# Antibody variants against a Rhodopseudomonas ferredoxin domain

The target was a (2Fe-2S) ferredoxin domain-containing protein from Rhodopseudomonas.

Target sequence: MLICGKCLSKIDGGKKLKQALKAELKRAAAARGGKRPKLVTTSCLGICPKRAVVTASAGTLAWGEYVLVEDRAAANSASKLLDA

Starting antibody Fv, numbered sequentially along each chain: VH: EVQLQQSGPELVQPGASVKISCKTSGYTFTSYNMHWVKQSHGKSLEWIGGIKPSSGSTSYKQSFKDKATLTVDKSSSTAYMELNSLTSEDSAVYYCATEEFAYWGQGTLVTVSA VL: DILLTQSPAILSVSPGERVSFSCRASQSTNKFFHWFQQRINGSPRLLIEYVSSLASGIPSRFSGSGSGTDFTLTINSVESEDIADYYCQQAYSGTITFGSGTKLEIK

Predicted structure:
Amino acid sequence: MLICGKCLSKIDGGKKLKQALKAELKRAAAARGGKRPKLVTTSCLGICPKRAVVTASAGTLAWGEYVLVEDRAAANSASKLLDA
Amino acid sequence: EVQLQQSGPELVQPGASVKISCKTSGYTFTSYNMHWVKQSHGKSLEWIGGIKPSSGSTSYKQSFKDKATLTVDKSSSTAYMELNSLTSEDSAVYYCATEEFAYWGQGTLVTVSA
Amino acid sequence: DILLTQSPAILSVSPGERVSFSCRASQSTNKFFHWFQQRINGSPRLLIEYVSSLASGIPSRFSGSGSGTDFTLTINSVESEDIADYYCQQAYSGTITFGSGTKLEIK
């Protein structure tokens, strides 16, 4: 799974948000019996929201979709990324 | 243990249709997209499309939009691909794959007789 | 679609040698780039995801590198079980695409 590094640097607490998302992805994948995802920081994904971090997986991009991660939304965002 | 078990080999005539199944176990079926991949003899892998089991929403490679139809049955945790109007160009091994291609079925050989 | 060009088509090496597989993308994959192994009569197996991350259960002799459009899979000491075809994949833009593959032969 990719996470936009530019988005992370623009928001307060971006490092903590990335850590929270990684923990929730691990927990949710284990609960679903699935592959433990890897969260990889990458360059800009072409969308620059003010107060969210852009994330994507192979599944989300096959539908032309992105998942926006806002403050305190790590669990919901993890579910959307796994469901992709 | 995640498992994807595909239906057995198919020998079919030109113009027929075939429906391949991919039965899953060991994970939450509705939580991960299912992808389908074609491998022609002596050739590379070709992505056909994917389906979101939770909604039935599909995404296809343009060249397969009129060839393949992807469906799911949530109650049996099974994905299906139907190939229509078969020709010799459709003879291949077909795979299902899930969890961002981390798990693959064993493949289904489809042979379209001349 | 992003085209993936693998070279060479066949690599032939002795056991214990270091080997590198090349894949070039027609445009940036933004790290949505993966490597797969396929042994004879087997299904594809995920080796490397996101350019350089080793998949679960894959031996540490495998590694991936690259940036932009040029990517490399390396086996630092080839073993007989590594006889297989190797494919690159991108999943960043448009549809998902695979390279044409490189066959590894071991003498």
């Amino acid at each position: 799974m990719l996470i936009c590094g530019k988005c992370l640097s623009k928001i307060d607490g971006g490092k903590k948000l990335k850590q929270a998302l990684k923990a929730e992805l691990k927990r949710a994948a284990a609960a679903r019996g699935g592959k433990r995802p890897k969260l990889v920081t990458t360059s800009c994904l072409g969308i620059c929201p003010k107060r969210a971090v852009v994330t994507a997986s192979a599944g989300t991009l096959a539908w032309g979709e992105y998942v926006l991660v806002e403050d305190r939304a790590a669990a919901n965002s993890a579910s959307k990324l796994l469901d992709a | 243990e995640v498992q994807l078990q595909q239906s057995g080999p198919e020998l079919v005539q030109p113009g027929a249709s075939v429906k391949i199944s991919c039965k899953t176990s060991g994970y939450t079926f509705t939580s991960y997209n299912m992808h389908w991949v074609k491998q022609s003899h002596g050739k590379s892998l070709e992505w056909i499309g994917g389906i979101k089991p939770s909604s039935g929403s599909t995404s296809y490679k343009q060249s397969f939009k009129d060839k393949a139809t992807l469906t799911v049955d949530k109650s049996s945790s099974t994905a299906y691909m139907e190939l229509n109007s078969l020709t010799s160009e459709d003879s291949a091994v077909y795979y299902c794959a899930t969890e961002e291609f981390a798990y693959w079925g064993q493949g289904t050989l489809v042979t379209v007789s001349a | 679609d992003i085209l993936l060009t693998q070279s060479p088509a066949i690599l032939s090496v002795s056991p214990g040698e270091r080997v590198s597989f090349s894949c070039r993308a027609s445009q940036s994959t933004n790290k949505f780039f993966h490597w797969f192994q396929q042994r004879i009569n087997g299904s594809p197996r995920l080796l490397i995801e996101y350019v350089s991350s080793l998949a679960s259960g894959i031996p540490s002799r495998f590694s991936g590198s690259g940036s932009g459009t040029d990517f490399t899979l390396t086996i630092n000491s080839v073993e007989s079980e590594d006889i297989a075809d190797y494919y690159c994949q991108q999943a960043y833009s448009g549809t998902i695409t695979f390279g044409s593959g490189t066959k590894l032969e071991i003498k």

All structures and changes in binding were computed, not measured.

## 1. VH position 57

VH p.Ser57Met was predicted to be harmful. This CDR-H2 serine had hydrogen-bonded to target Trp63, whereas the methionine variant could not be placed reliably on the target. The longer side chain may have been hard to accommodate beside the indole ring.

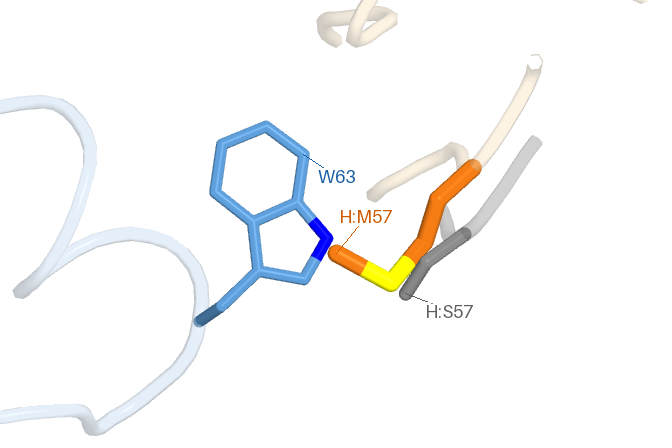
VH p.Ser57Met beside target Trp63, with the old side chain in gray, the new one in orange and target residues in blue. In every panel, a dashed line is a polar contact in that particular model; only those that persist from model to model count as bonds in the text.

## 2. VL position 32

The calculation disfavored VL p.Phe32His. In CDR-L1, the phenylalanine had rested against target Leu2, Ala56, Ser57, Ala58 and Leu61. Histidine gave no dependable model of the complex, possibly because its polar ring was a poor match for this largely nonpolar patch.

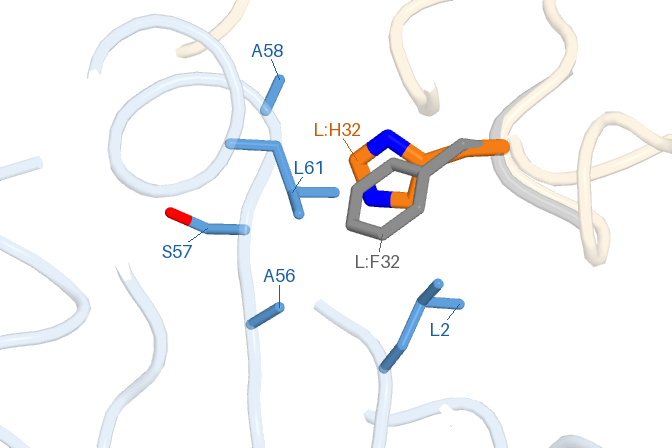
VL p.Phe32His with target Leu2, Ala56, Ser57, Ala58 and Leu61.

## 3. VL positions 31, 32 and 49

VL p.Lys31Leu + p.Phe32Tyr + p.Glu49Gln was predicted to be harmful, and the binding geometry became uncertain. VL Lys31 had touched target Thr42 and hydrogen-bonded to the Thr41 backbone, while framework VL Glu49 had formed salt bridges with target Lys35 and Lys38. The substitutions removed those binder charges and added a hydroxyl at the nonpolar patch, but their effects could not be separated.

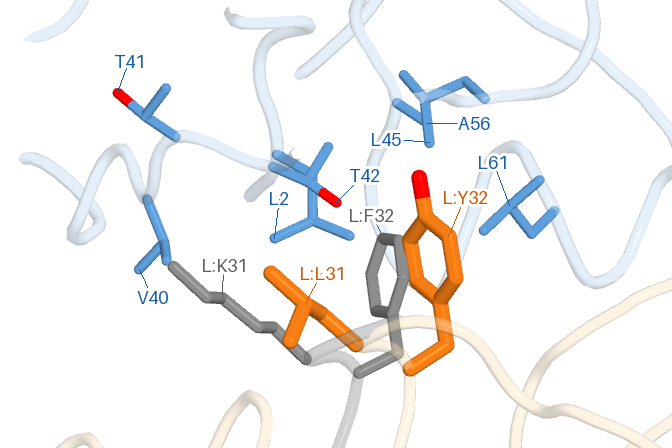
VL p.Lys31Leu + p.Phe32Tyr with target Leu2, Val40, Thr41, Thr42, Leu45, Ala56 and Leu61.

## 4. VL position 50

VL p.Tyr50Asn was disfavored by the calculation. The CDR-L2 tyrosine had covered target Met1, Leu2 and Val40 and hydrogen-bonded to the Met1 backbone. No reliable arrangement emerged with asparagine, which probably could not replace the ring's broad nonpolar surface.

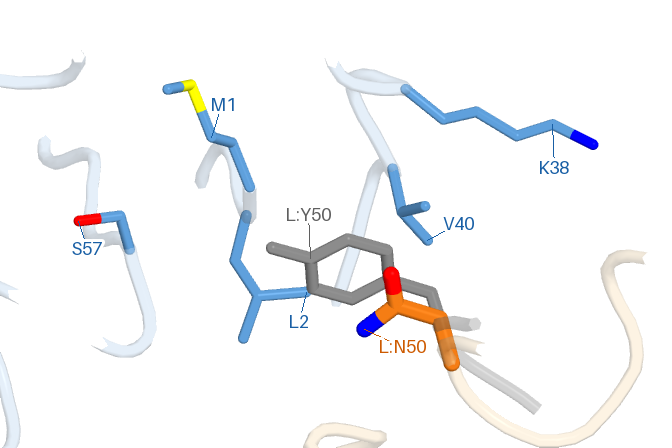
VL p.Tyr50Asn with target Met1, Leu2, Lys38, Val40 and Ser57.

## 5. VH position 35

VH p.His35Asp was predicted to be harmful and left the placement of the antibody in doubt. The CDR-H1 histidine had made no consistent contact with the target, so the contacts did not explain the result.

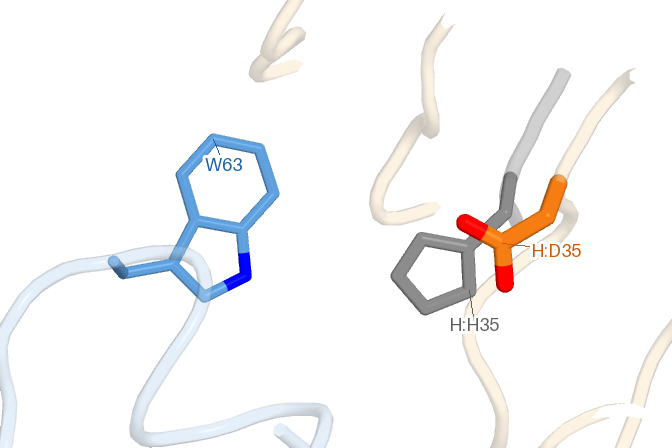
VH p.His35Asp with target Trp63.

## 6. VH position 52

The calculation disfavored VH p.Lys52Tyr. The CDR-H2 lysine had lain against target Trp63 and formed a salt bridge with target Glu65, a pairing that neutral tyrosine cannot make. That loss may have mattered, although the variant's complex was too uncertain to inspect. The starting design remained the current lead.

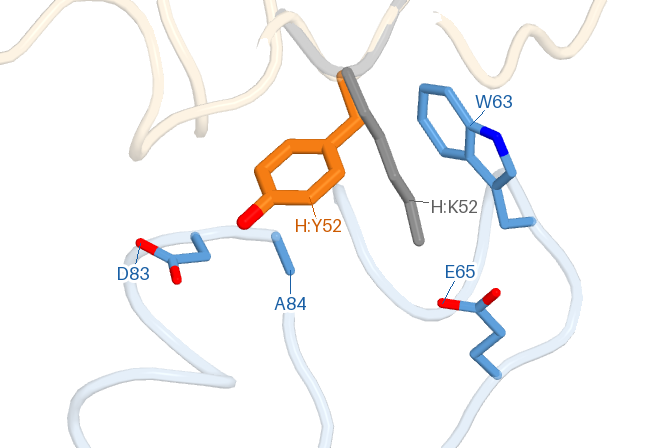
VH p.Lys52Tyr, laid onto the earlier design's pose, with target Trp63, Glu65, Asp83 and Ala84.

## 7. VL position 32

VL p.Phe32Met was predicted to be helpful and became the current lead. Methionine kept the contacts with target Leu2 and Ser57 but gave up those with Ala56, Ala58 and Leu61. Meanwhile, VL Asn30 settled against target Thr42 and hydrogen-bonded to the Ser43 backbone, and VH Tyr27 reached target Gly33. A flexible nonpolar side chain may have let the surrounding loops seat better.

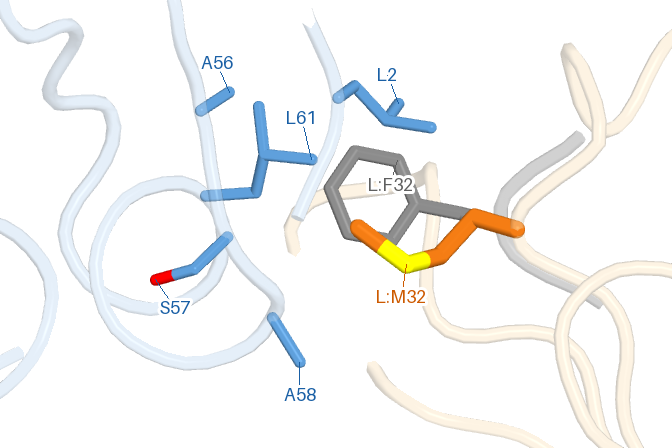
VL p.Phe32Met with target Leu2, Ala56, Ser57, Ala58 and Leu61.

## 8. VL position 92

VL p.Tyr92Phe was predicted to be harmless but offered no advantage, so it was not kept. The CDR-L3 tyrosine had contacted target Leu45, and phenylalanine reached Leu61 as well. VL Met32 gained target Ala58, but VH Trp47 lost target Ala62 and VL Asn30 lost its bond to the target Ser43 backbone. The hydroxyl appeared dispensable beside these leucines.

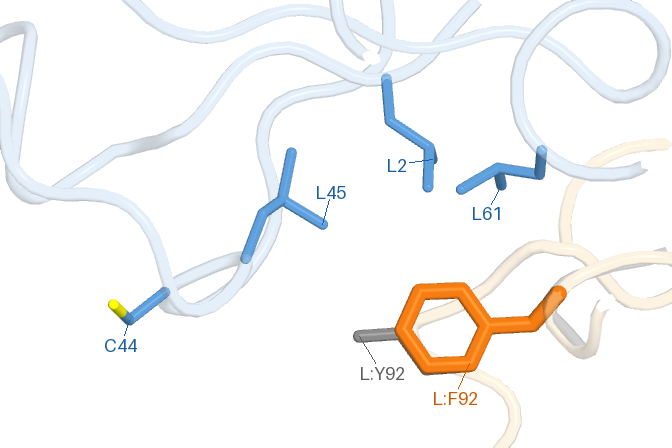
VL p.Tyr92Phe with target Leu2, Cys44, Leu45 and Leu61.

## 9. VL position 32

VL p.Met32Ile was disfavored by the calculation. Isoleucine retained target Leu2 but lost Ser57. Although VL Tyr92 gained target Leu61, VL Asn30 lost backbone-mediated hydrogen bonds to target Thr42 and Ser43, and VH Tyr27 left target Gly33. Branching close to the main chain may have disturbed the seating of CDR-L1.

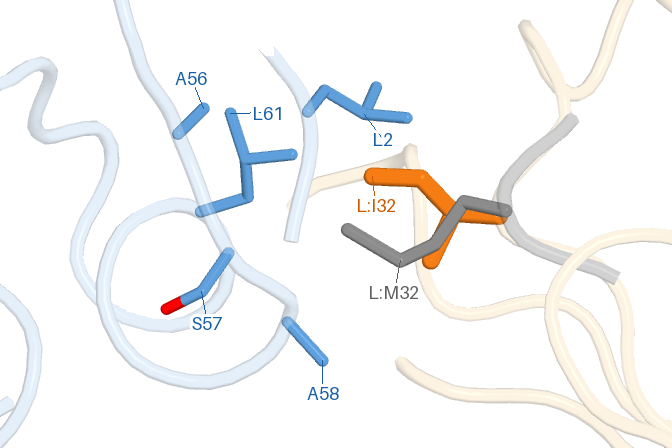
VL p.Met32Ile with target Leu2, Ala56, Ser57, Ala58 and Leu61.

## 10. VH position 100

VH p.Glu100Ile was predicted to be harmful. The CDR-H3 glutamate had only grazed target Met1, Ser57 and Ala58, and isoleucine made no persistent contact. Its neighbors also lost their hold: VH Glu99 on target Gly34 and the Lys35 backbone, and VH Ala102 on target Lys35. The acidic side chain may have helped keep the loop near that lysine.

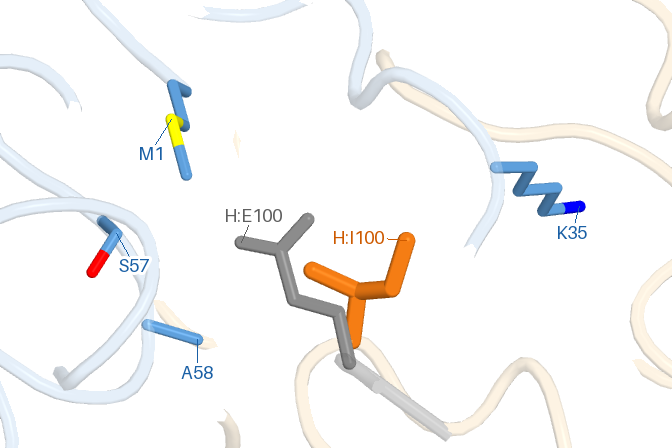
VH p.Glu100Ile with target Met1, Lys35, Ser57 and Ala58.

## 11. VL position 92

VL p.Tyr92Met was predicted to be harmless, with no net gain, and the current lead kept its tyrosine. Methionine preserved the contact with target Leu45 and added Leu61. VL Asn30 gained target Leu45 and VL Met32 gained target Ala58, while the links to target Gly33 and the Ser43 backbone disappeared. This site seemed to accept a large nonpolar side chain with or without a ring.

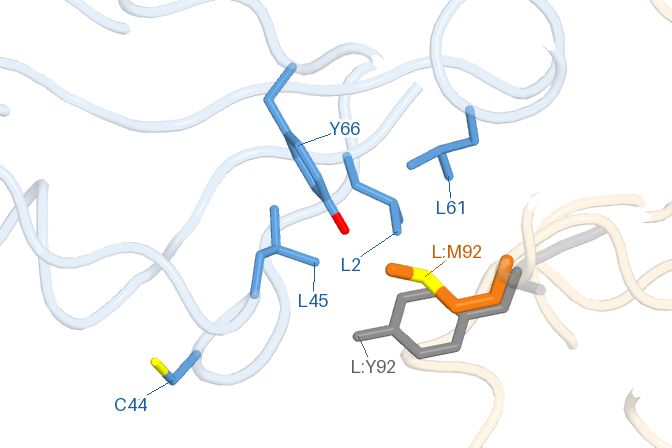
VL p.Tyr92Met with target Leu2, Cys44, Leu45, Leu61 and Tyr66.

## 12. VH positions 57 and 99, VL position 54

Together, VH p.Ser57Thr + VH p.Glu99Pro + VL p.Leu54Pro were predicted to be harmless but no improvement, and none was retained. VH Thr57 only brushed target Trp63, where serine had made a hydrogen bond. VH Pro99 traded target Gly34 and Lys35 for Ala84, while VH Glu100 formed a salt bridge with target Lys35, perhaps compensating. VL Pro54 preserved the hydrogen bond to target Lys38, which came from the binder's main chain.

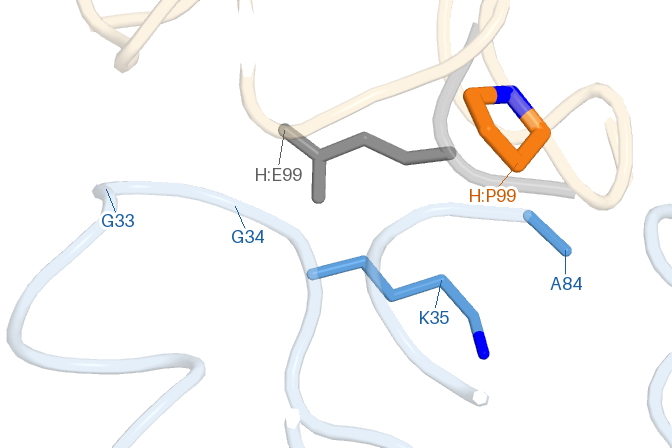
VH p.Glu99Pro with target Gly33, Gly34, Lys35 and Ala84.

## 13. VL position 50

The calculation strongly disfavored VL p.Tyr50Arg, which yielded no credible model of the complex. Arginine replaced the ring covering target Met1, Leu2 and Val40 and brought a positive charge near target Lys38. As with asparagine, lost nonpolar contact probably contributed, and repulsion may have added to it.

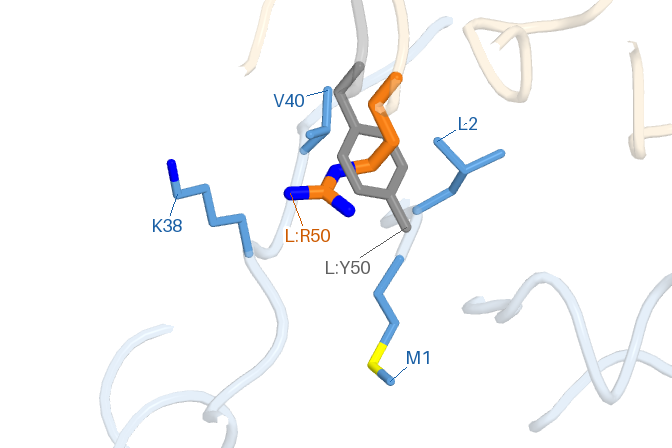
VL p.Tyr50Arg with target Met1, Leu2, Lys38 and Val40.

## 14. VL position 32

VL p.Met32Val was predicted to be harmful. Valine touched target Leu2 and Leu61 but no longer Ser57. VH Tyr27 lost target Gly33, VH Trp47 lost target Ala62, and VL Ser53 lost a hydrogen bond to target Lys38. Taken with isoleucine, this suggested that the site needed methionine's reach and flexibility as well as its nonpolar character.

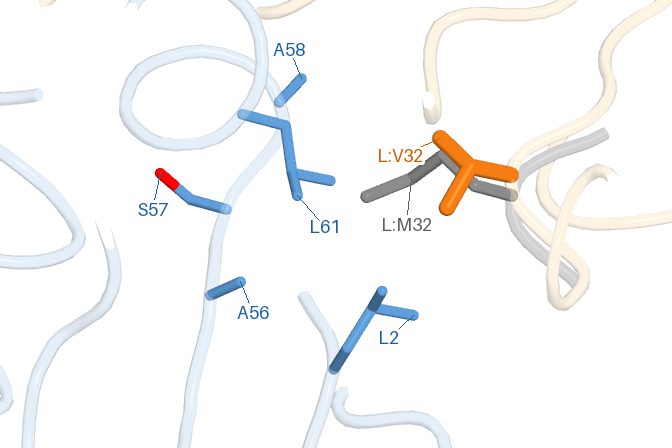
VL p.Met32Val with target Leu2, Ala56, Ser57, Ala58 and Leu61.

## 15. VH position 31

VH p.Ser31Gly was favored by the calculation and joined VL Met32 in the current lead. The CDR-H1 serine had touched target Arg32 and shared a main-chain hydrogen bond with target Asp83; glycine instead bonded through its backbone to Arg32. VH Ser54 gained a hydrogen bond to target Asp83, and VH Glu100 a salt bridge with target Lys35. VH Glu99 moved from target Gly34 and Lys35 to the Gly59 backbone, and VH Asn33 lost its packing against target Ala84. Glycine's conformational freedom may have permitted this rearrangement.

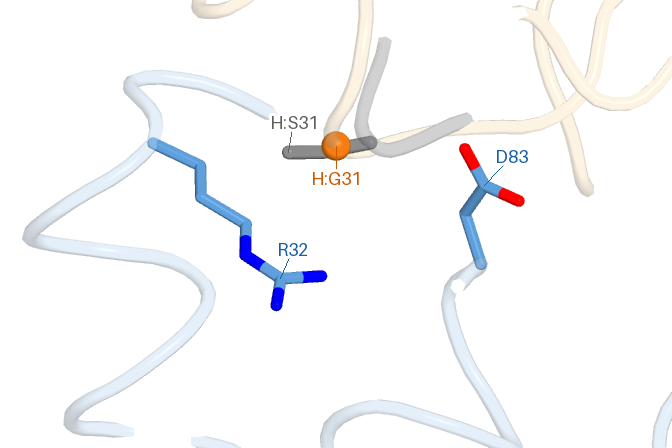
VH p.Ser31Gly with target Arg32 and Asp83.

## 16. VH positions 33, 59 and 99

VH p.Asn33Leu + p.Ser59Thr + p.Glu99Asp was predicted to be helpful, and all three substitutions entered the current lead. Where asparagine had contacted only target Trp63, VH Leu33 also reached Gly59 and Asp83. VH Thr59 kept serine's contact with target Trp63 and its hydrogen bond to the Ala62 backbone, and added packing against Ala62. The shorter VH Asp99 left target Gly59 to lie against Lys35 and bond to its backbone. VH Thr58 lost a main-chain bond to target Trp63. Better nonpolar contact around that tryptophan was a plausible cause, but no substitution could be credited individually.

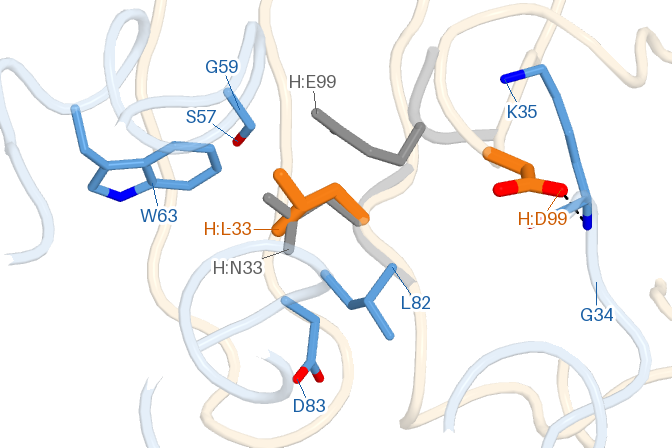
VH p.Asn33Leu + p.Glu99Asp with target Gly34, Lys35, Ser57, Gly59, Trp63, Leu82 and Asp83.

## 17. VH position 33

The calculation favored VH p.Leu33Pro, which was carried forward. Proline stayed against target Trp63 and Asp83 but gave up Gly59. VH Lys52 gained contact with target Asp83 and VH Glu100 packed against target Met1 and Lys35, while VH Tyr32 lost a hydrogen bond to the target Gly34 backbone. The compact ring may have steadied CDR-H1 while still offering the tryptophan a nonpolar face.

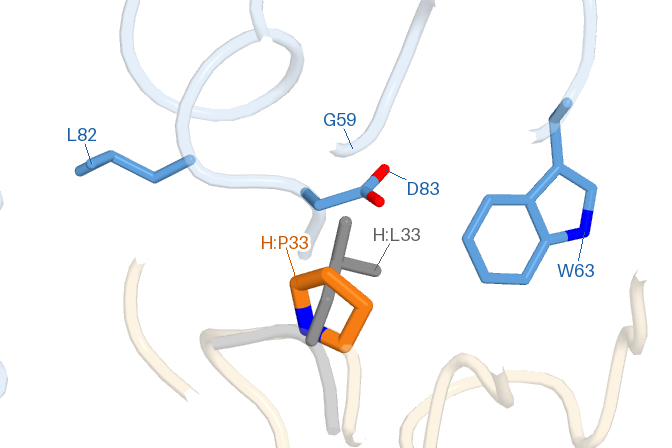
VH p.Leu33Pro with target Gly59, Trp63, Leu82 and Asp83.

## Final design and target preferences

The best design carried VH p.Ser31Gly + p.Asn33Pro + p.Ser59Thr + p.Glu99Asp and VL p.Phe32Met. The calculation strongly favored it over the starting design, and its interface was modelled with confidence.

Final sequence: VH: EVQLQQSGPELVQPGASVKISCKTSGYTFTGYPMHWVKQSHGKSLEWIGGIKPSSGSTTYKQSFKDKATLTVDKSSSTAYMELNSLTSEDSAVYYCATDEFAYWGQGTLVTVSA VL: DILLTQSPAILSVSPGERVSFSCRASQSTNKMFHWFQQRINGSPRLLIEYVSSLASGIPSRFSGSGSGTDFTLTINSVESEDIADYYCQQAYSGTITFGSGTKLEIK

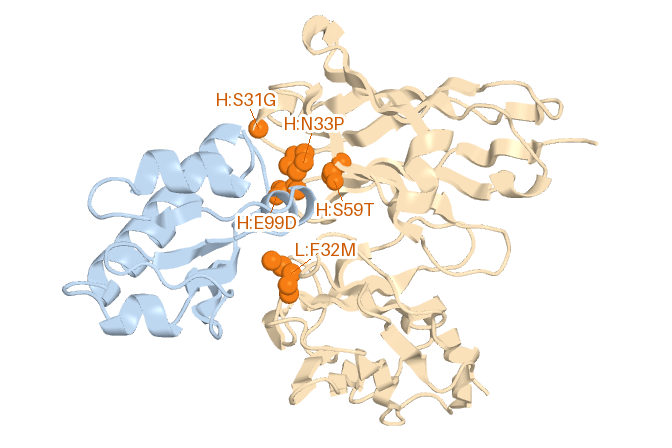
The whole final complex, with the target in pale blue, the binder in pale orange and side chains that differ from the start as orange spheres.

Over target Met1, Leu2, Val40 and their neighbors, the predictions favored nonpolar cover: tyrosine at VL 50, flexible methionine at VL 32, and tyrosine, phenylalanine or methionine at VL 92 beside target Leu45. VL Asn30 and Lys31 supplied hydrogen bonds along target Thr41 to Cys44.

Around target Ala62 and Trp63, the predictions favored compact side chains: proline at VH 33, serine at VH 57 and threonine at VH 59, the last tested only in combination. Glycine was preferred at VH 31, where the loop met target Arg32 together with VH Thr28. Charges were complementary, with VH Lys52 facing target Glu65, VH Asp99 and Glu100 at target Lys35, and VL Glu49 bridging target Lys35 and Lys38.

The predictions argued against asparagine and especially arginine at VL 50, histidine or beta-branched residues at VL 32, and methionine at VH 57. They also disfavored aspartate at VH 35 and uncharged replacements of VH Lys52 by tyrosine or VH Glu100 by isoleucine.